# Nanobody swaps against ribosomal protein bL21

An arginine on a strand of the target, bacterial large ribosomal subunit protein bL21, offers a binder a positive charge, a long side chain to lie against and a backbone open to hydrogen bonding.

Target sequence: MFAIVKTGGKQYRVEPGLKLRVEKLAAEPGSQVELPVLLLGGEGTRVGTPFVEGAKVVAEVLAHGRGKKITISKFKAKVQYRRKKGHRQPYTEILIKEIQG

Starting nanobody (VHH): QVQLVESGGGLVQAGGSLRLSCAASGYIESIFAMGWFRQAPGKEREGVAAMKMSTGYTLYADSVKGRFTISRDKGKNTVYLQMDSLKPEDTATYYCAAFVDQPGYELDTQWGQGTQVTVSS

Predicted starting complex, target first:
């Protein structure tokens, strides 16, 4: 069974037991969160409008963090290079516990 | 990069049939799933049918089960939506979508430009 979920303005393909990084969530490590489901695959397959009503993905929040520092430059824009150096994207690591249909 | 081109829309009487096509090009091996969505004027876009590309596993909205069939060609780069027993409430712009794998289990969604389906009474 798999699901496509939406959180933080992004979409992810998930299955039970998967660990992944998503956009930062407000919930504290150790707590559980419920993610809305856009598509649910497997037995009892459904497609959402805009979400699959009654379906949810339960995930445990493992940790919060920030990504590695990145430097962005453009070949054609000499005066624009390195204007956003030091950017690190906040994230939340979650463990997918259950897909409830 | 993935690009989608839909075709096959038109005007049909209730009870009739249409077949929509969606041709994908570019990095088609990165497509996790393809599907059909529809939007009637003044309504939110809704899912109709989808296929997981690695297995051919099919998904349908309850409102179209038994009437619509999603399929693909032997090359797996074109998906079809066979729409039978059409009803006036099926009138909408139909959009092809591709859910393209990105790093970190993220999906990027690519949309076609849409094709109009109009079902008259």
């Amino acid at each position: 069974m798999f699901a496509i979920v939406k959180t933080g303005g992004k979409q992810y393909r998930v299955e039970p037991g998967l660990k992944l990084r998503v956009e930062k969530l407000a919930a504290e490590p150790g707590s559980q969160v419920e993610l809305p489901v856009l598509l649910l695959g497997g037995e009892g397959t459904r497609v959402g409008t805009p979400f699959v009503e009654g379906a949810k993905v339960v995930a445990e929040v493992l940790a919060h963090g920030r990504g590695k520092k990145i430097t962005i430059s453009k070949f054609k824009a000499k005066v624009q290079y390195r204007r956003k150096k030091g950017h690190r994207q906040p994230y939340t690591e979650i463990l997918i516990k259950e897909i409830q249909g | 990069q993935v690009q989608l081109v839909e075709s096959g829309g038109g005007l049909v009487q209730a009870g009739g049939s249409l077949r929509l096509s969606c041709a994908a090009s570019g990095y088609i091996e990165s497509i996790f799933a393809m599907g059909w969505f529809r939007q009637a004027p003044g309504k939110e876009r809704e899912g109709v049918a989808a296929m997981k590309m690695s297995t051919g596993y099919t998904l349908y909205a309850d409102s179209v089960k038994g009437r619509f069939t999603i399929s693909r060609d032997k090359g797996k780069n074109t998906v079809y939506l066979q729409m039978d027993s059409l009803k006036p409430e099926d009138t909408a712009t139909y959009y092809c979508a591709a859910f393209v794998d990105q790093p970190g289990y993220e999906l990027d969604t690519q949309w076609g430009q849409g094709t109009q389906v109009t079902v008259s009474s």

Numbering is sequential along each chain and follows no antibody scheme. All structures and binding effects here are computed estimates that await experimental confirmation.

That arginine, target Arg13, forms a salt bridge with Asp101 in the binder's CDR3, a loop that runs along target Lys10 to Arg13. Binder CDR1 meets target Phe2, Ile4 and Arg13, while CDR2 reaches target Phe2, Leu39, Gly42 and Thr45. Every swap is in the binder, and each mutant is made from the incumbent, the best design so far.

## Tyr57His, Thr58Ile, Asp101Asn and Gly104Ile

This mutant is compared with the incumbent, and its predicted binding is far worse. In the incumbent, Tyr57 rests on target Gly42 and Asp101 pairs with target Arg13, while Thr58 and Gly104 are peripheral. Neutral asparagine cannot keep the salt bridge, a possible cause, but the mutant has no reliable model to confirm it.

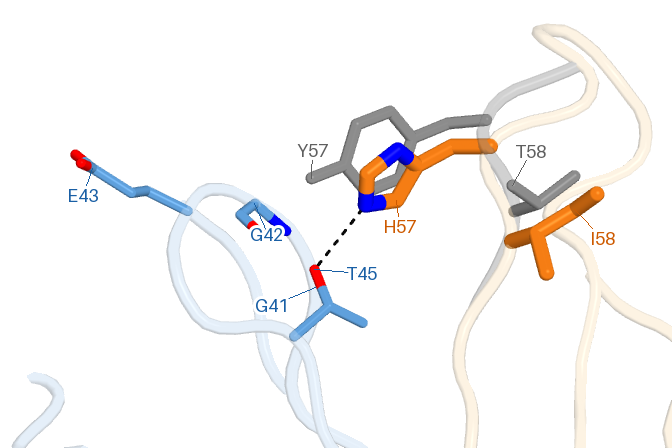
Tyr57His and Thr58Ile near target Gly42 and Thr45, with old side chains gray, new ones orange and target residues blue. Each close-up shows one of several predicted models, with close polar atoms joined by dashes; the description keeps to bonds found in a majority of the models.

## Phe32Met and Tyr105Trp

The predicted outcome for this pair is a large loss against the incumbent. Binder Phe32 ordinarily covers target Phe2, Ile4 and Arg13, and Tyr105 lies on target Leu18 and Leu20. Methionine lacks a flat ring and tryptophan needs more room, so either may spoil the fit, though the new placement is uncertain.

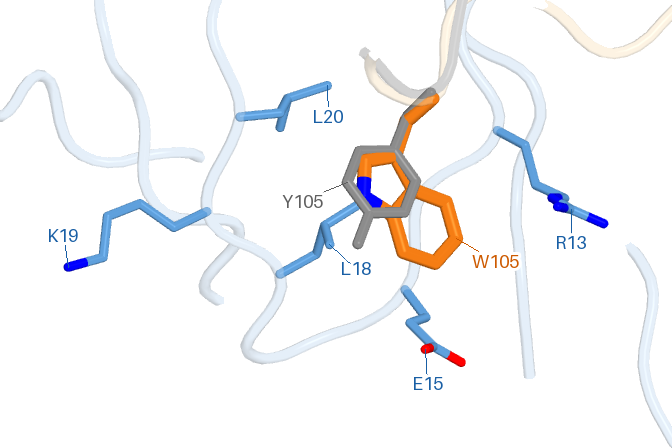
Tyr105Trp beside target Arg13, Leu18 and Leu20.

## Tyr105Arg and Leu107Gln

Set against the incumbent, this mutant is expected to bind far more weakly. Binder Leu107 nestles among target Ile4, Gln11, Tyr12 and Arg13, with a backbone hydrogen bond to Gln11. No dependable complex emerges, perhaps because both swaps bring polar groups to largely hydrophobic contacts.

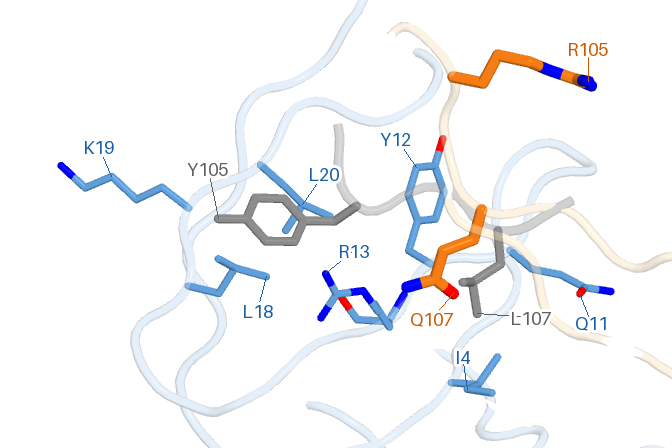
Leu107Gln and Tyr105Arg laid onto the incumbent's pose, near target Ile4, Tyr12 and Leu20.

## Phe32Met, Leu59Ile, Phe99Tyr and Tyr105Arg

Weighed against the incumbent, this mutant has far worse computed binding. The swaps alter the rings at binder positions 32 and 105, along with Leu59 on target Thr45 and Phe99 on target Ile4 and Leu39. Lost aromatic packing is plausible, but without a trustworthy structure the cause stays open.

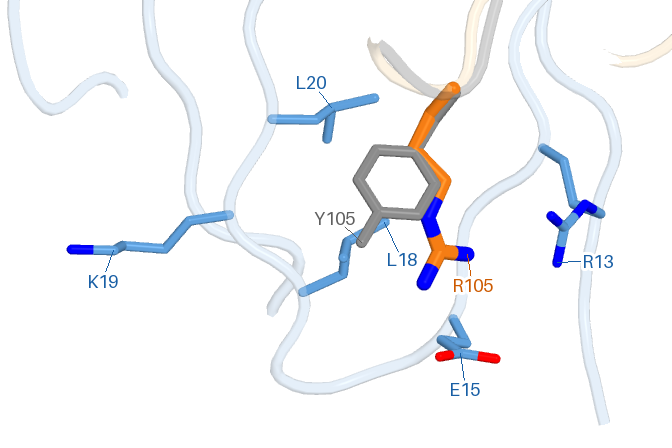
Tyr105Arg beside target Arg13, Leu18 and Leu20.

## Tyr57Phe and Phe99Trp

With the incumbent as the reference, the predicted outcome for this pair is a gain. Binder Phe57, lacking the hydroxyl, extends its contact from target Gly42 to Gly41 and Thr45. Trp99 stays on target Ile4 and Leu39 and adds a hydrogen bond to Gln11, something a phenylalanine ring cannot offer. Binder Leu59 also reaches target Leu39. Either swap may be responsible, and both carry forward.

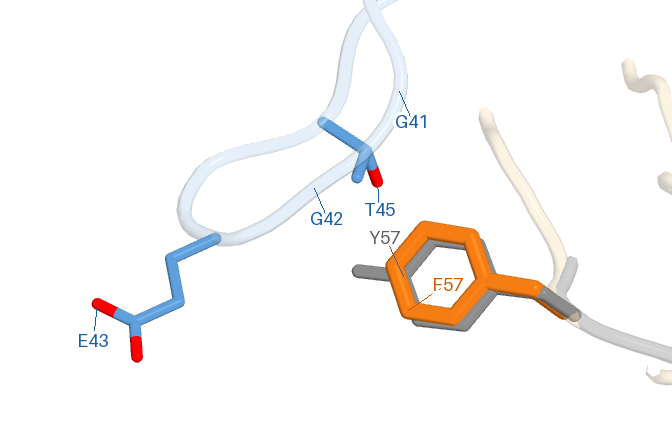
Tyr57Phe beside target Gly41, Gly42 and Thr45.

## Phe32Tyr and Thr58Glu

This mutant is modelled as a stronger binder than the incumbent. Tyr32 retains target Ile4 and Arg13 but gives up target Phe2, which binder Phe57 now meets. Glu58 only grazes target Thr45, as threonine does. These small shifts do not clearly explain the gain. Both swaps join the incumbent.

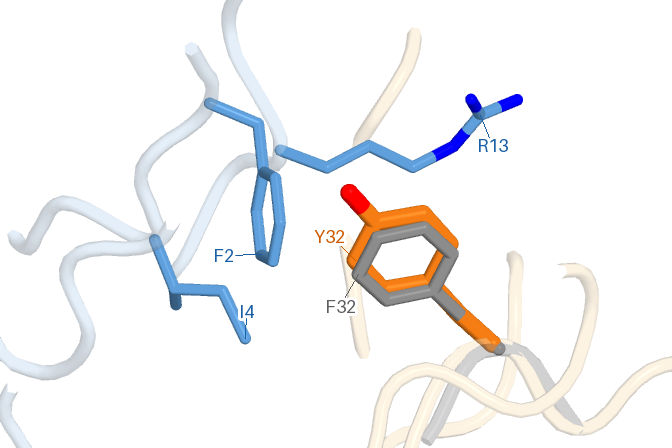
Phe32Tyr among target Phe2, Ile4 and Arg13.

## Phe57Asn, Tyr105Val, Glu106Phe and Leu107Tyr

This mutant is assessed against the incumbent, and its predicted binding is far worse. Replacing binder Glu106 removes the salt bridge to target Lys10, while its neighbors change size and position 57 loses its ring. The new contacts cannot be established, but so much change probably disturbs the pairing of CDR3 with the target strand.

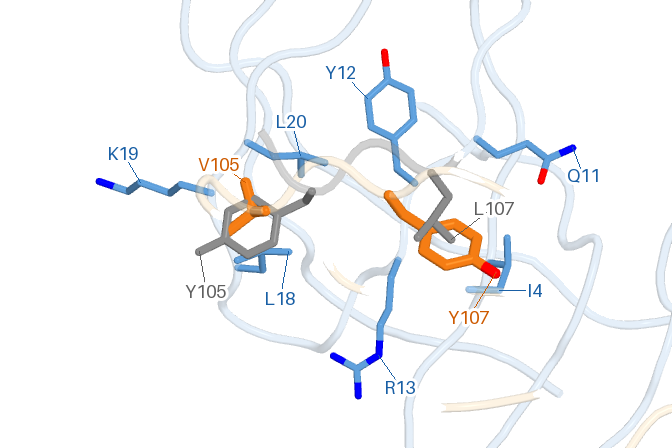
Leu107Tyr and Tyr105Val near target Gln11, Tyr12, Arg13 and Leu20.

## Ala50Leu, Leu59Gln, Asp101Asn and Tyr105Asp

The computed outcome for these swaps is a large loss relative to the incumbent. Binder Ala50 sits against target Leu39, and Leu59 against target Leu39, Leu40 and Thr45. Crowding there, the missing salt bridge to target Arg13, or an acid beside target Leu18 and Leu20 could each contribute. The model is too uncertain to separate them.

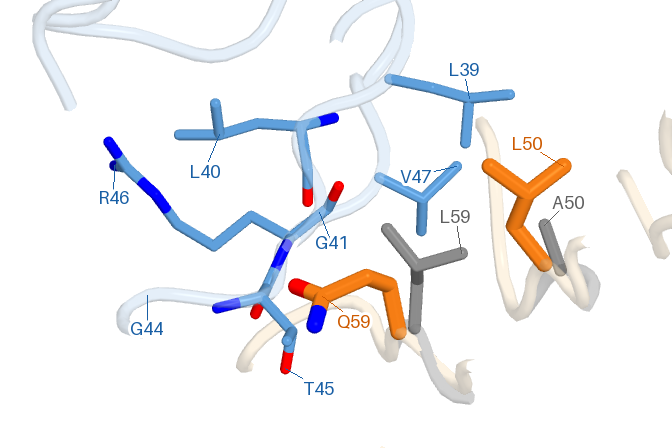
Leu59Gln and Ala50Leu laid onto the incumbent's pose, near target Leu39, Leu40 and Thr45.

## Phe57Tyr and Tyr105Gly

Next to the incumbent, this mutant is predicted to be a far weaker binder. Tyr57 preserves the phenylalanine's contacts and adds a hydrogen bond to the backbone of target Gly42. Gly105 keeps the backbone bond to target Arg13 but loses the packing against Arg13, Leu18 and Leu20. The missing ring is the likelier cause, which suggests that backbone pairing alone is not enough.

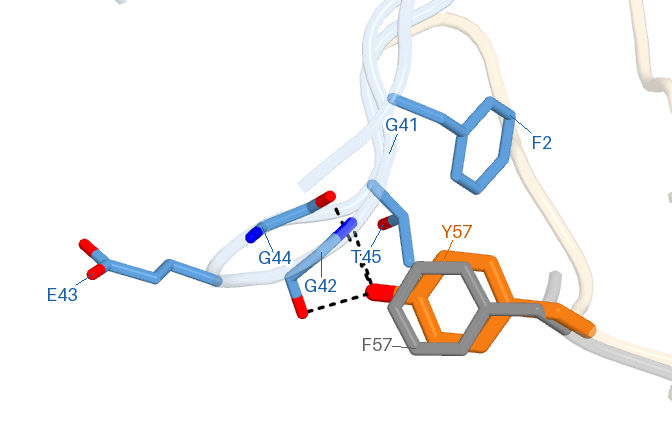
Phe57Tyr beside target Phe2, Gly42 and Thr45.

## Phe32Tyr's position revisited: Tyr32Trp with Phe57Tyr

The Tyr32Trp and Phe57Tyr mutant is compared with the incumbent, and its computed binding is about equivalent. Trp32 adds target Phe2 to its contacts with Ile4 and Arg13. Tyr57 again bonds to the backbone of target Gly42 but leaves Gly41 and Thr45. The changes may offset one another, and neither swap is kept.

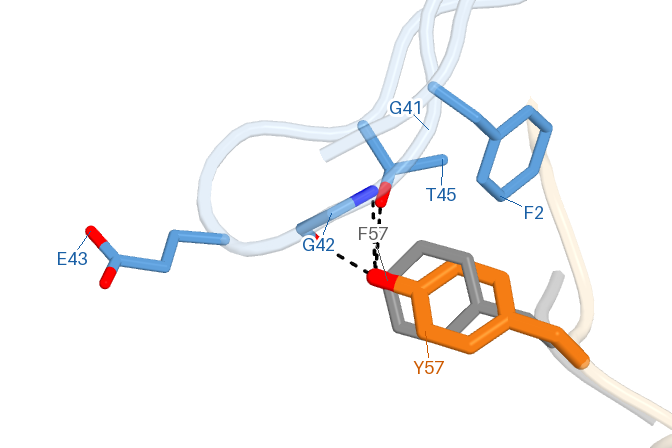
Phe57Tyr near target Phe2, Gly41 and Gly42.

## Tyr105Phe and Leu107Phe

The predicted outcome for this pair, relative to the incumbent, is a large loss. Both phenylalanines preserve the local packing and backbone bonds. Elsewhere, however, binder Tyr32 loses target Ile4, and binder Lys52 and Phe57 lose target Phe2. Extra bulk at 107 may shift the nanobody and loosen its other loops, though the missing hydroxyl at 105 could also matter.

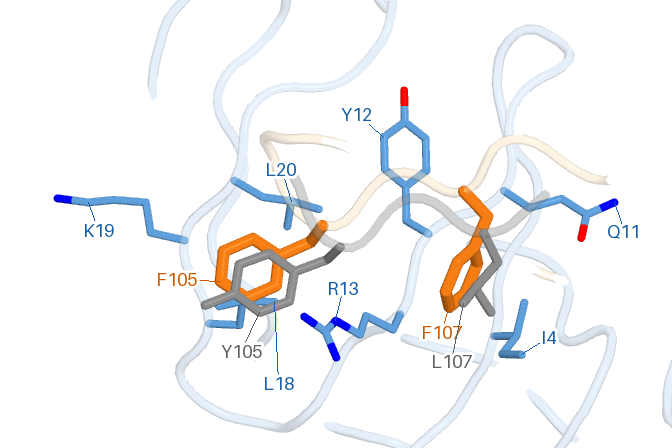
Tyr105Phe and Leu107Phe near target Ile4, Arg13, Leu18 and Leu20.

## Tyr105Trp and Leu107Thr

Set against the incumbent, this mutant is expected to bind far more weakly. Threonine is shorter and more polar than leucine and may cover target Ile4 and Tyr12 poorly, while tryptophan may be awkward beside target Leu18 and Leu20. No convincing arrangement is found to check either idea.

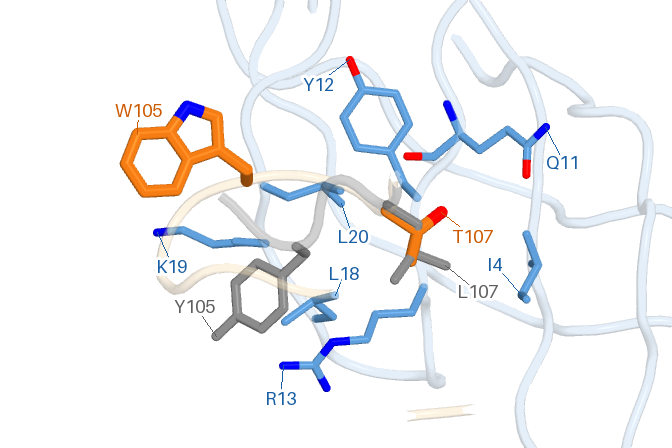
Tyr105Trp and Leu107Thr laid onto the incumbent's pose, near target Ile4, Tyr12 and Leu18.

## Trp99Tyr and Thr109His

Weighed against the incumbent, this mutant has worse predicted binding. Binder Trp99 and Thr109 both hydrogen-bond to target Gln11, and neither replacement does. Tyr99 keeps target Ile4 but loses Leu39, and His109 merely brushes target Gln11. The lost bonds and packing plausibly account for the decline.

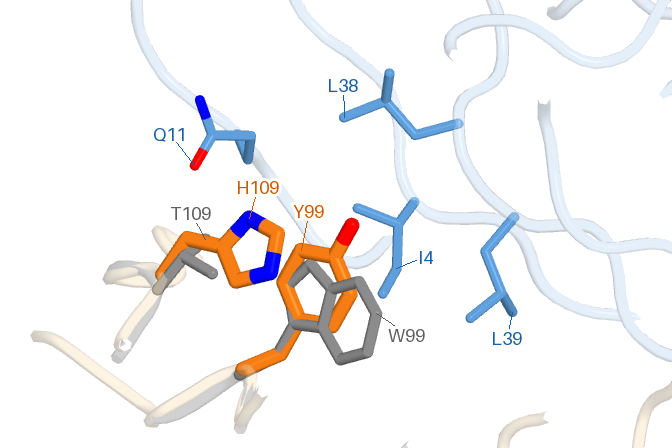
Trp99Tyr and Thr109His near target Ile4, Gln11 and Leu39.

## Glu58Arg and Trp99Glu

The modelled outcome for this pair is a large loss against the incumbent. The mutant cannot be placed reliably. Binder position 58 hardly meets the target, so suspicion falls more on Glu99, which substitutes a charge for the broad ring over target Ile4 and Leu39.

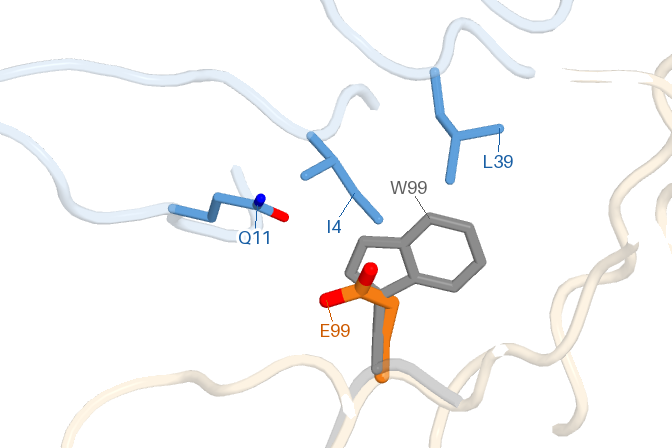
Trp99Glu laid onto the incumbent's pose, near target Ile4, Gln11 and Leu39.

## Ala33Val, Phe57Glu, Leu59Ile and Gly104Arg

This mutant is predicted to bind more strongly than the incumbent. Glu57 trades the ring's packing for a hydrogen bond to the backbone of target Gly42. Ile59 keeps target Leu39 and Thr45 and exchanges Leu40 for Arg46. Val33 lightly meets target Phe2, Ile4 and Leu39, where alanine has no steady contact, and Arg104 skims target Tyr12 and Arg21. Binder Tyr32 also gains target Phe2. A snugger fit over the hydrophobic patch may help, but no swap can be credited alone. All four carry forward.

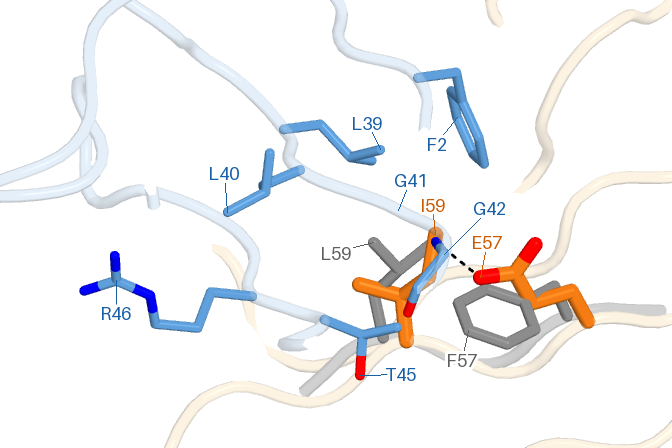
Leu59Ile and Phe57Glu near target Leu39, Gly42, Thr45 and Arg46.

## Ile59Asp and Leu107Phe

This mutant is assessed against the incumbent, and its computed binding is far worse. Aspartate puts a charge where binder Ile59 meets target Leu39, and nearby target Arg46 apparently offers no rescue. Phe107 may also crowd the target strand. Both readings are tentative, since the bound geometry is unresolved.

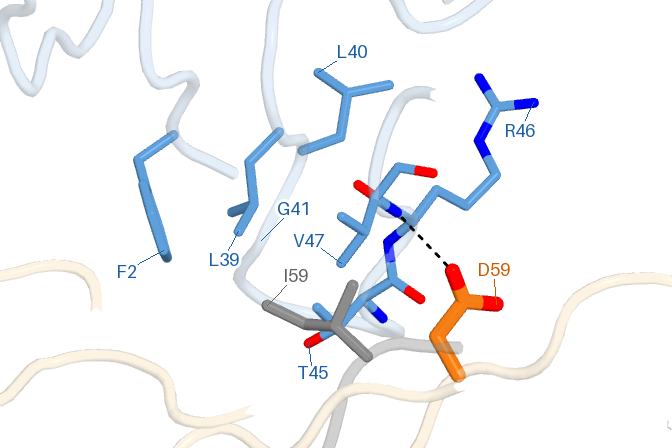
Ile59Asp beside target Leu39, Thr45 and Arg46.

## Tyr32Asp and Glu106Val

With the incumbent as the reference, the predicted outcome for this pair is a large loss. Asp32 has no ring to cover target Phe2 and Ile4, and Val106 cannot form a salt bridge with target Lys10. Either deficit could explain why no credible complex appears.

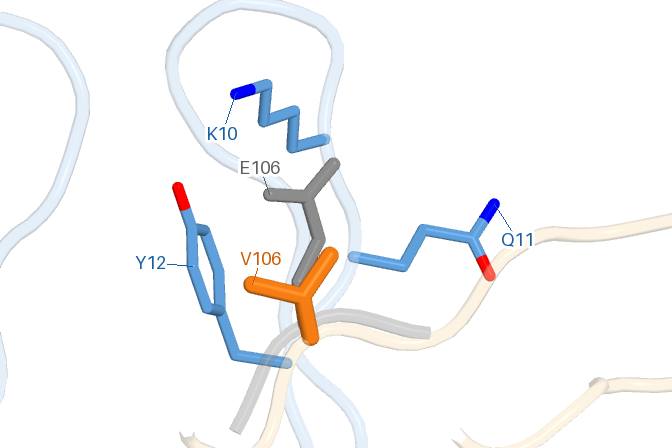
Glu106Val beside target Lys10, Gln11 and Tyr12.

## Val33Tyr and Tyr105Val

Next to the incumbent, this mutant is expected to be a far weaker binder. Tyr33 may be too large for the space by target Phe2, Ile4 and Leu39, and Val105 too short to span target Leu18 and Leu20. Its own contacts remain uncertain.

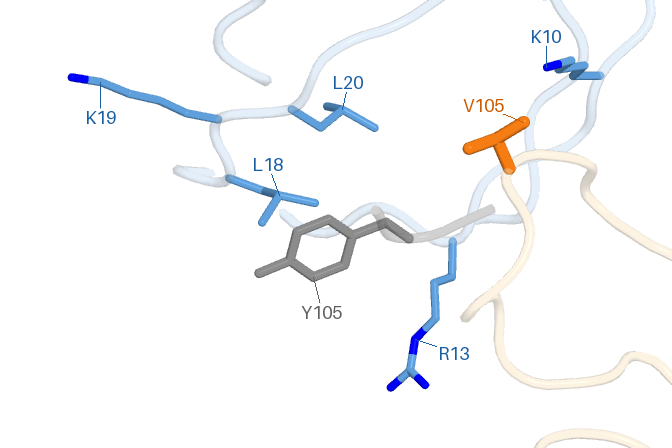
Tyr105Val laid onto the incumbent's pose, near target Arg13, Leu18 and Leu20.

## The resulting design

The best design overall carries Phe32Tyr, Ala33Val, Tyr57Glu, Thr58Glu, Leu59Ile, Phe99Trp and Gly104Arg. Its predicted binding is far better than that of the starting nanobody, and its interface is modelled with moderate confidence.

Final sequence: QVQLVESGGGLVQAGGSLRLSCAASGYIESIYVMGWFRQAPGKEREGVAAMKMSTGEEIYADSVKGRFTISRDKGKNTVYLQMDSLKPEDTATYYCAAWVDQPRYELDTQWGQGTQVTVSS

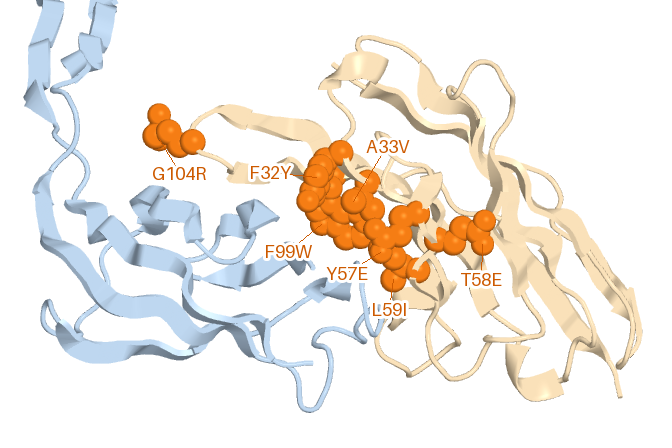
The whole final complex, with the target pale blue, the binder pale orange and side chains that differ from the start as orange spheres.

## What bL21 wants from a binder

The predictions favor a CDR3 that pairs with the target strand through the backbones of Tyr105 and Leu107, with the tyrosine over target Leu18 and Leu20 and the leucine against target Ile4 and Tyr12. Acids at binder positions 101 and 106 complement target Arg13 and Lys10. Every mutant that alters one of these four positions fares far worse, although none changes it in isolation.

Around target Phe2, Ile4 and Leu39, the models prefer an aromatic ring at binder position 32, a small residue at 33, leucine or isoleucine at 59, and tryptophan at 99, which also bonds to target Gln11. Binder position 57 is more permissive, meeting the target's Gly42 loop with either a ring or a hydrogen-bonding glutamate.

The predictions argue against neutralizing the CDR3 acids, resizing the side chains at binder positions 105 and 107, or placing charges at the packing positions 32, 59, 99 and 105.